Recognition of a DUF551 domain-containing protein by a helical minibinder

The target is a DUF551 domain-containing protein, or one domain of it, with the sequence: MSNGINKEIVLHCLKSASDFHDEICEECPMYSKCDHTWKSKVYERALELIENQWIPVKERVPLFAGCAVLAILENAYGQRKVEKIFTGYGYGKRWYCNNKCIDMEKWKVIAWMPLPEAYGGGQ

The starting design is a minibinder of 83 residues: SMFNKIRNKLKSILKKAKALLKKVRAARGGPGMKELKKQFDALAKEFDKVEEEVHKLSDDDESKLFKLVMKIHVEMFRIQILL

A model of the two together, with the target as the first chain:
Amino acid sequence: MSNGINKEIVLHCLKSASDFHDEICEECPMYSKCDHTWKSKVYERALELIENQWIPVKERVPLFAGCAVLAILENAYGQRKVEKIFTGYGYGKRWYCNNKCIDMEKWKVIAWMPLPEAYGGGQ
Amino acid sequence: SMFNKIRNKLKSILKKAKALLKKVRAARGGPGMKELKKQFDALAKEFDKVEEEVHKLSDDDESKLFKLVMKIHVEMFRIQILL
Repeated sequence: MSNGINKEIVLHCLKSASDFHDEICEECPMYSKCDHTWKSKVYERALELIENQWIPVKERVPLFAGCAVLAILENAYGQRKVEKIFTGYGYGKRWYCNNKCIDMEKWKVIAWMPLPEAYGGGQ
Repeated sequence: SMFNKIRNKLKSILKKAKALLKKVRAARGGPGMKELKKQFDALAKEFDKVEEEVHKLSDDDESKLFKLVMKIHVEMFRIQILL
């Protein structure tokens, strides 16, 4: 089931609930129609956004270079760690952690996600 | 010094990458693209070689070159997506 609710609507609804500020609800054309079913869909969408932040590299590598991402690295023993890494050109050819190239014989990048935007950045 | 030699090689590669990007943008699917692809592949090999030299440096020296290495990766990526 895909509700497709916009992330910004989800964030506004969660913010209203967390601050006891009904800004979104009072201004929404659906205010009089907002019920438990709608709220449930908003929470379901919020869970989807949280659970699906990681992008498996098997599914898609970053289509950019020189920008930082968060990544899950896995070694041959199945141990995992999360690191801030940079990708190079070549669609996953090289990755950089702590200003050094990752030894990809030792650590494999299995998933990644974009870094959060800096505070106040709405680009 | 070995650090300065490697840094100068990286600066040269960055200049070559920027120049090649201009040529590729100007060619945009024209008749010269095969030659420009060959130039890209040659530059990529040169960069791979120098990157291996960088990785043999001390961690501190490698870290000092990281920003320059990333600038080259950005330029190479910009070329790659046009080829």

The site is built from strands and loops of the target. It offers aromatic side chains, among them F86, Y89, Y91 and Y96, alongside the positive charges of K93, R94 and K100. The binder meets it with its second and third helices. Helix 2 sets F40 and F47 against target Y89 and directs the acidic D48 and E51 toward target R94. Helix 3 runs from D59, beside target K100, across target Y96 to F77 and Q80, which meet the target loops carrying F64 and Y91.

All structures and outcomes here come from computational prediction, and none has been measured in a laboratory. Each round mutates the template, meaning the best design so far, and is judged against it.

Round 1 makes the mutation A44->I in helix 2, and the variant comes out behind in the prediction. The original alanine only grazes target Y89. With isoleucine the binder cannot be placed reliably on the target, so there are no new contacts to inspect. Isoleucine branches close to the backbone and may be awkward to fit beside the tyrosine ring. The starting design remains the template.

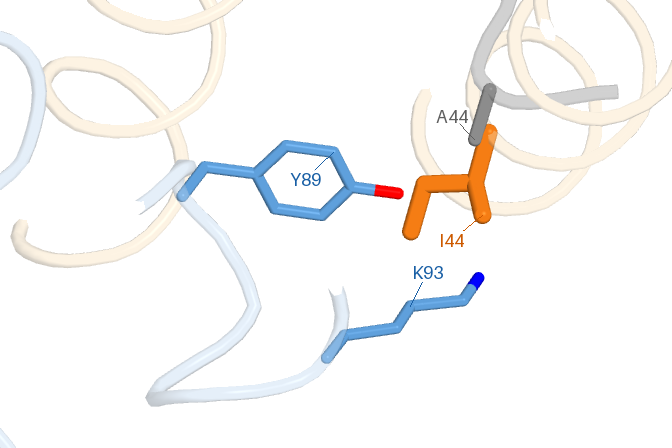
Binder mutation A44->I beside target Y89 and K93, with the old side chain in gray, the new one in orange and the target's residues in blue. Dashes in these pictures mark polar contacts in a single prediction; the text follows the consensus of the predictions, so the two can differ.

Round 2 combines A44->Y/V69->F and underperforms by a wide margin in silico. In the template, binder A44 brushes target Y89, while V69 on helix 3 rests against target Y96. The variant yields no dependable model of the complex. Both mutations put a large ring where a small side chain faces a tyrosine, so crowding is a reasonable guess, but the loss cannot be assigned to either alone. Neither is kept.

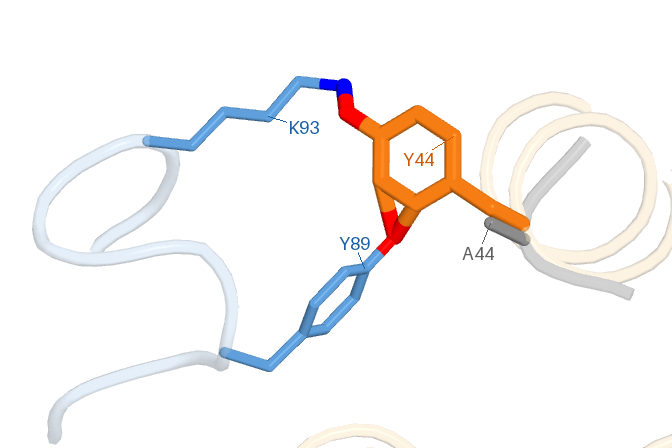
Binder mutation A44->Y with target Y89 and K93.

In round 3, S63->M in helix 3 is predicted to weaken binding. The serine forms a hydrogen bond with target N99, whereas methionine merely leans against that residue. Asparagine is a polar partner, and nonpolar contact with it probably does not repay the loss of the hydrogen bond. The template keeps its serine.

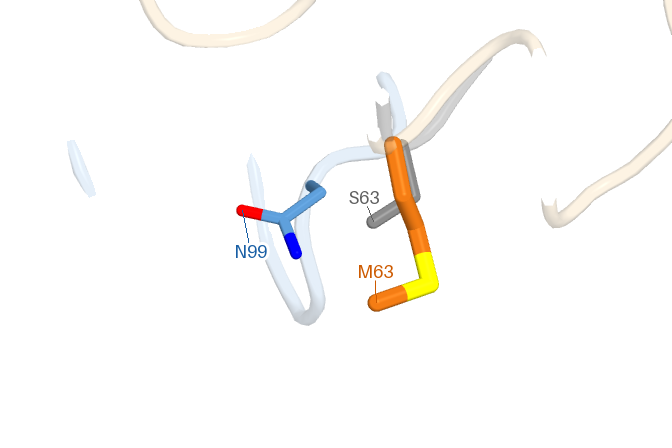
Binder mutation S63->M next to target N99.

Round 4 tries F66->V, also in helix 3, and scores below the template. The binder's phenylalanine lies against target F86, Y96 and N99, tying the strand aromatics to the neighbouring loop. Once it becomes valine, the position of the binder is uncertain. Valine is nonpolar too, but it likely lacks the reach and the flat face needed to cover this patch, and it is dropped.

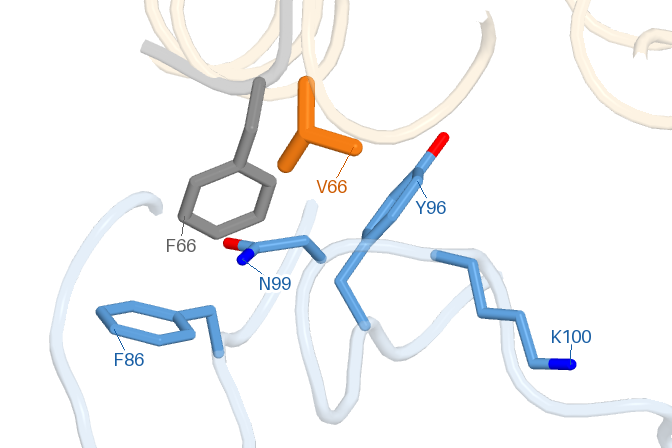
Binder mutation F66->V among target F86, Y96, N99 and K100.

Round 5 introduces A44->E, which comes out about level in the prediction. Where alanine hardly reaches target Y89, glutamate lies against it, forms a hydrogen bond to it and adds a salt bridge to target K93. These additions bring no net gain, perhaps because stripping water from a charged group and fixing a flexible chain cost about as much as they return. The result does suggest that the trouble with isoleucine here is its shape or nonpolar character more than its size. The template is unchanged.

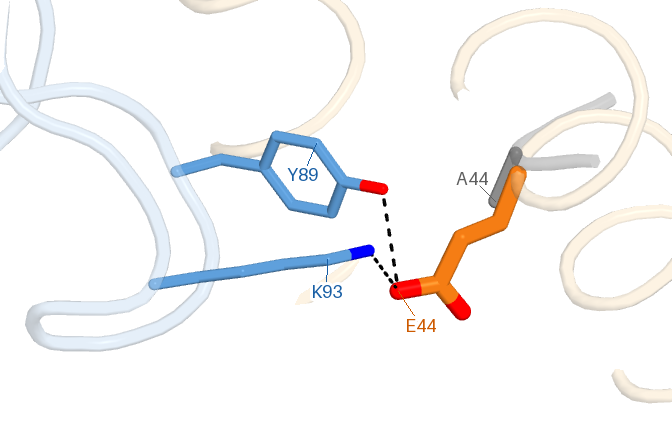
Binder mutation A44->E with target Y89 and K93.

With H73->N in round 6, the modelled interaction gets stronger. The histidine, on helix 3, touches target G88, Y89 and Y96, and forms hydrogen bonds with Y96 and the backbone of Y89. Asparagine preserves those bonds while giving up the close packing against Y89. Nearby, binder F47 comes to rest on target R94, and binder E51 shifts its packing from target R94 to Y96. An amide can stand in for the donor and acceptor of a histidine ring in less space, which may let the surfaces settle together more comfortably. This variant becomes the template.

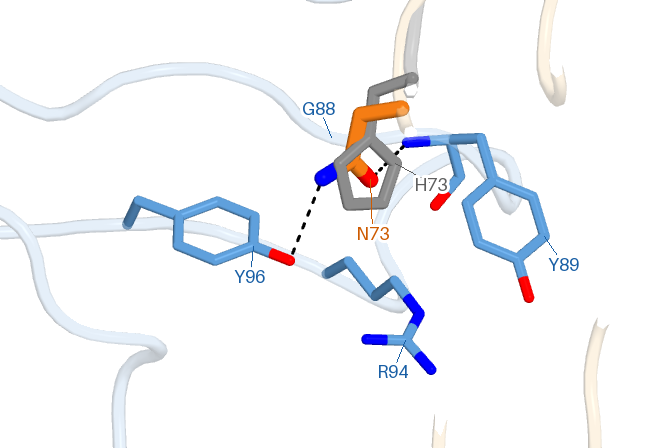
Binder mutation H73->N among target G88, Y89, R94 and Y96.

Round 7, F66->W, leaves predicted binding essentially unchanged. Tryptophan covers target F86, Y96 and N99 just as phenylalanine does, but binder S63 loses its hydrogen bond to target N99, and binder M70 parts from target F86. Taken with the valine result, this suggests that the position needs a broad side chain such as an aromatic ring, and that any benefit of a larger ring is offset by disturbing its neighbours. Phenylalanine stays.

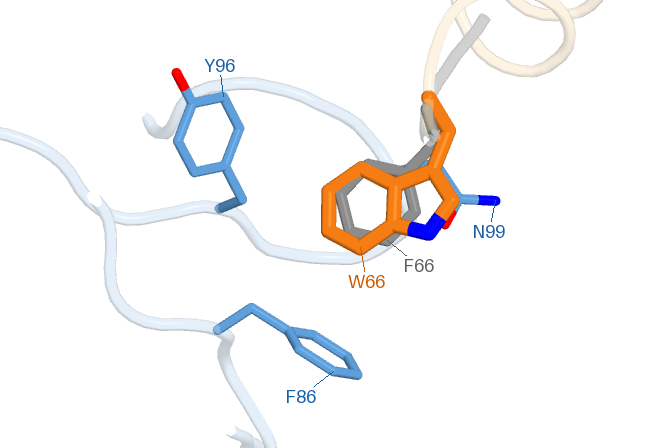
Binder mutation F66->W with target F86, Y96 and N99.

Round 8 makes D48->E in helix 2 and scores far below the template. The aspartate forms a salt bridge with target R94, and the glutamate variant has no trustworthy bound arrangement. Since the charge is the same and the chain is only one methylene longer, the likely lesson is that the carboxylate has to sit at a particular distance from the helix. The mutation is discarded.

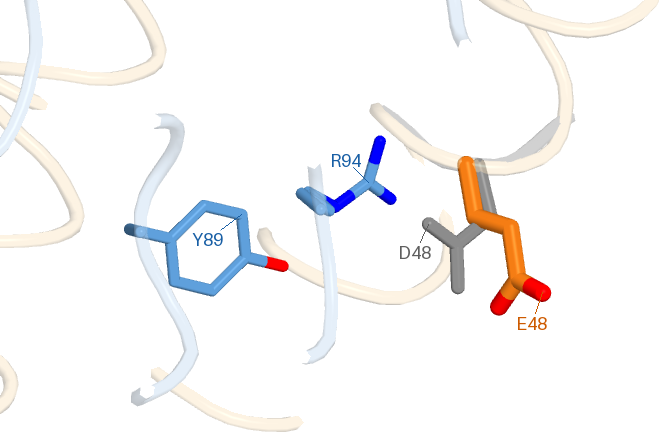
Binder mutation D48->E near target Y89 and R94, with the variant laid onto the template's pose.

Round 9 tests D48->A at the same position, and it falls far behind in the prediction. Alanine has no carboxylate to pair with target R94, and again the complex cannot be modelled with confidence. Together, the two substitutions imply that both the charge and the short reach of aspartate matter. Binder D48 is retained.

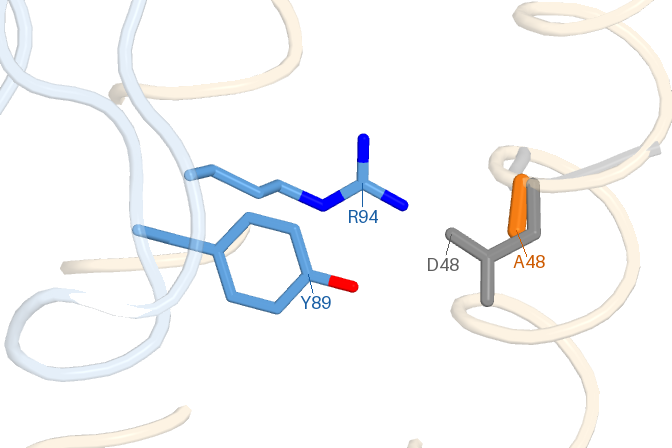
Binder mutation D48->A near target Y89 and R94, superimposed on the template's pose.

In round 10, H55->M/Q80->L outperforms the template in silico. Binder H55, on helix 2, touches target C101 in the starting design but has no lasting partner in the current template, whereas methionine reaches both C101 and D103 of the target. On helix 3, leucine keeps the glutamine's contact with target Y91 and gives up its hydrogen bond to the backbone of target G90. Binder E62 also gains a hydrogen bond to the backbone of target C101, and binder E51 takes over from F47 in lying against target R94. A flexible methionine may mould itself to the loop, and leucine may suit the tyrosine ring, but their contributions cannot be separated. Both pass into the new template.

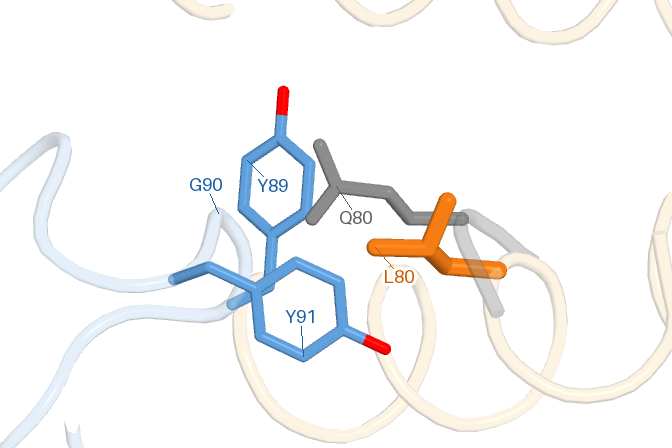
Binder mutation Q80->L with target Y89, G90 and Y91.

Round 11 brings M76->L to helix 3 and scores on a par with the template. Either side chain sits against target Y89, and in the variant binder A44 also closes in on that ring. The tyrosine seems to accept different nonpolar partners of similar size here. With no clear gain, methionine is kept.

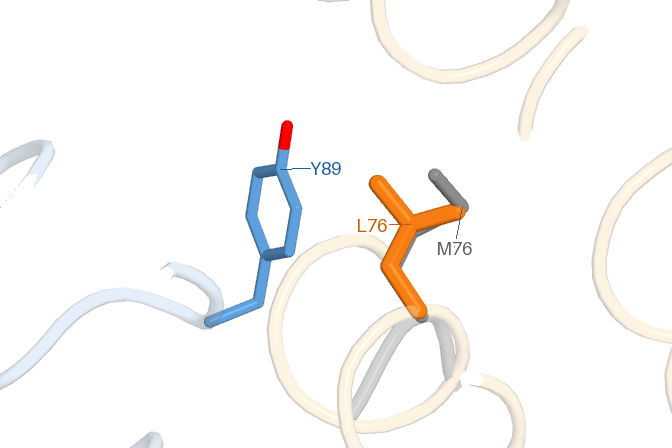
Binder mutation M76->L beside target Y89.

After F40->M in round 12, the modelled interaction is about as strong as before. Methionine takes up the phenylalanine's contact from helix 2 to target Y89, and binder N73 now presses against that residue as well. An aromatic ring appears to be optional at this position, at least when another sizeable nonpolar group replaces it. The template retains F40.

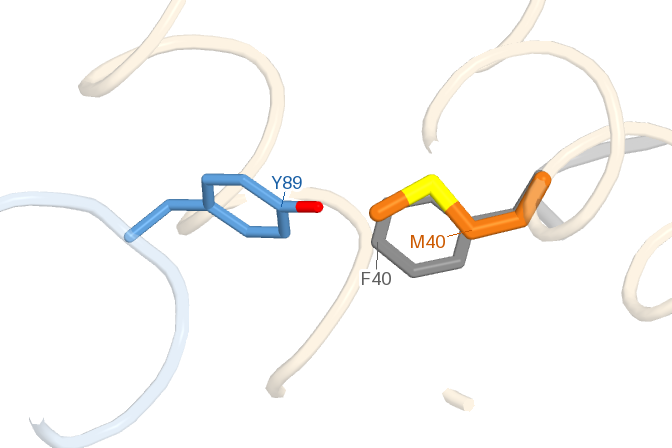
Binder mutation F40->M beside target Y89.

Round 13, E52->V in helix 2, is predicted to weaken binding. Although this glutamate is not part of the starting interface, in the current template it forms a salt bridge with target R94. Valine finds no stable contact with the target. Loss of the charge pair is the simplest explanation, and valine's modest tendency to form helices may add to it. The mutation is not carried forward.

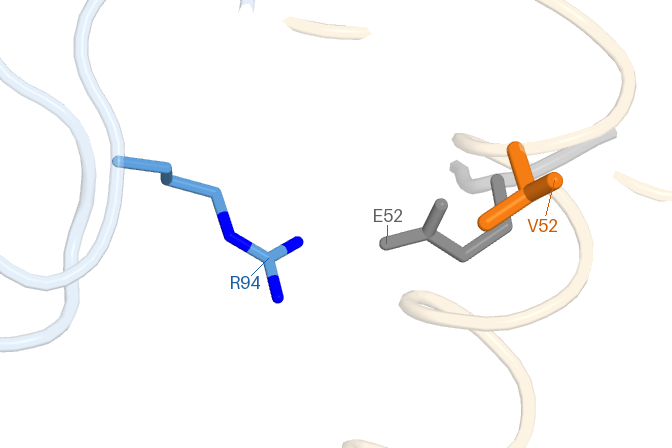
Binder mutation E52->V near target R94.

Round 14 makes V69->W, which underperforms badly in silico. Tryptophan still meets target Y96, as valine does, but contacts elsewhere give way. Binder D48 loses its salt bridge to target R94, binder E51 no longer lies along that arginine, and binder M70 separates from target G66. The large ring probably acts as a wedge between the proteins. That reading also fits round 2, although the phenylalanine there is not tested alone. Valine stays.

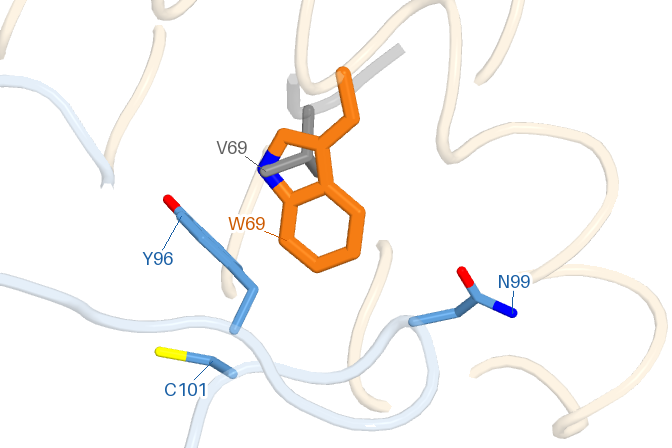
Binder mutation V69->W with target Y96, N99 and C101.

With L80->W in round 15, the modelled interaction gets weaker. Leucine touches target Y91, and tryptophan extends to target G90 as well, so the contacts do not explain the decline. The rigid ring may simply fit this loop less comfortably. The template keeps leucine.

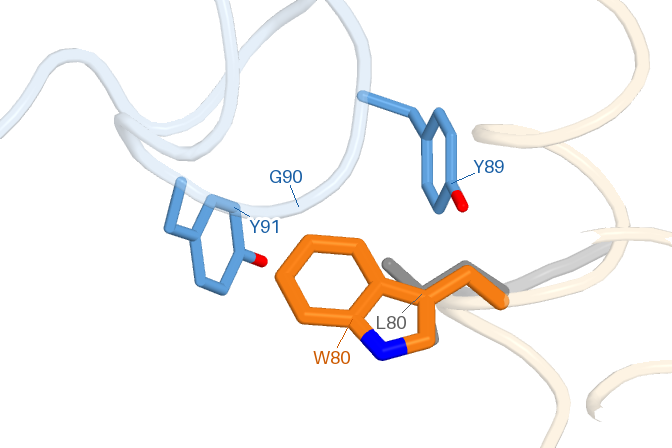
Binder mutation L80->W with target Y89, G90 and Y91.

Round 16 tries M76->I and roughly ties with the template in the prediction. Isoleucine maintains the contact with target Y89 while the surroundings rearrange. Binder A44 moves against that tyrosine, and binder D48 gains hydrogen bonds to it and, through a backbone contact, to target R94. In exchange, binder F40 leaves target Y89 and binder E51 loses its salt bridge to target R94. The gains and losses apparently cancel, and methionine remains.

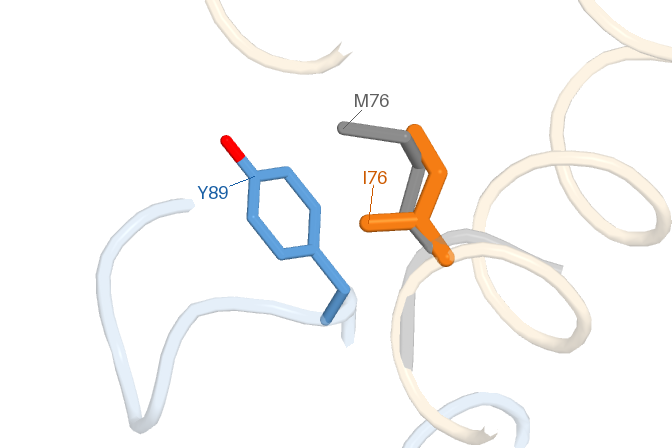
Binder mutation M76->I beside target Y89.

In round 17, E52->D comes out ahead in the prediction. Both acids form a salt bridge with target R94, but with aspartate in place, binder D48 adds a backbone hydrogen bond with the same arginine. The shorter chain has less freedom to lose on pairing and may hold the arginine in a more favorable position. This agrees with the valine result in pointing to a preference for negative charge here. The mutation is adopted.

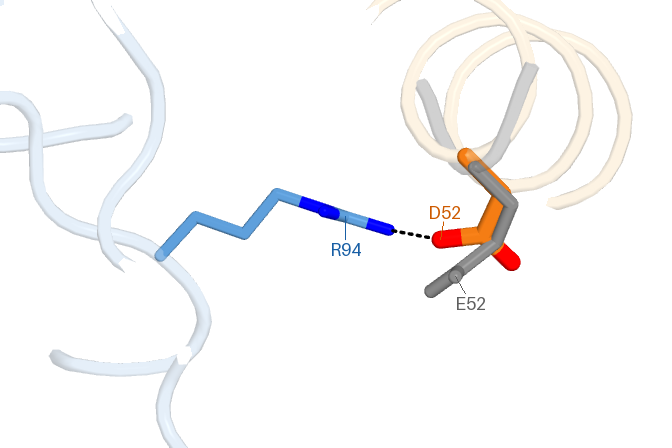
Binder mutation E52->D near target R94.

The best design overall carries E52->D/H55->M/H73->N/Q80->L. It scores far above the starting design in silico, and its interface is predicted with confidence.

Its sequence is: SMFNKIRNKLKSILKKAKALLKKVRAARGGPGMKELKKQFDALAKEFDKVEDEVMKLSDDDESKLFKLVMKINVEMFRILILL

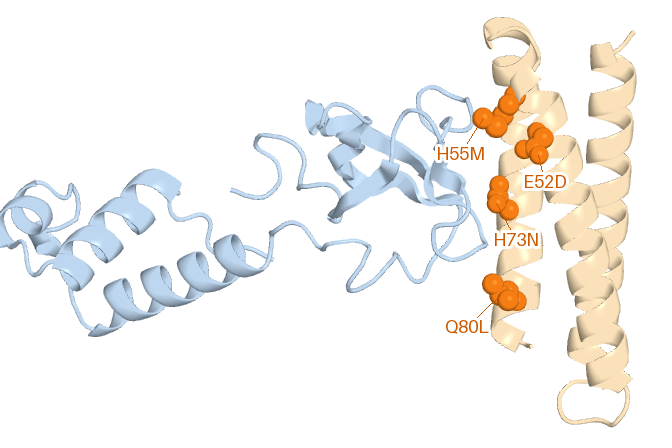
The whole final complex, with the target in pale blue, the binder in pale orange and the side chains that differ from the start as orange spheres.

Against this target, the predictions favor a cluster of acids on helix 2 around target R94, made of binder D48, E51 and D52. Length appears to count as well as charge, since aspartate is preferred to glutamate at position 52 and strongly preferred at 48, where it also pairs with target K93. On helix 3 they favor compact hydrogen-bonding residues, with serine at 63 for target N99 and asparagine at 73 for target Y96 and the Y89 backbone. Binder D59 and E62 engage target K100, though neither they nor E51 are tested by mutation.

The nonpolar contacts do best in the predictions when sized to their places. Binder position 66 calls for an aromatic ring over target F86 and Y96, and position 69 for a small residue such as valine. Methionine at 55 and leucine at 80 are favored as a pair. Binder M70 and F77 make broad contacts but are never varied, while positions 40 and 76 tolerate the nonpolar substitutes tried against target Y89. The binder changes to avoid are removing the charge at 48 or 52, lengthening the acid at 48, replacing serine with methionine at 63, shrinking the side chain at 66, and placing isoleucine at 44 or tryptophan at 69 or 80.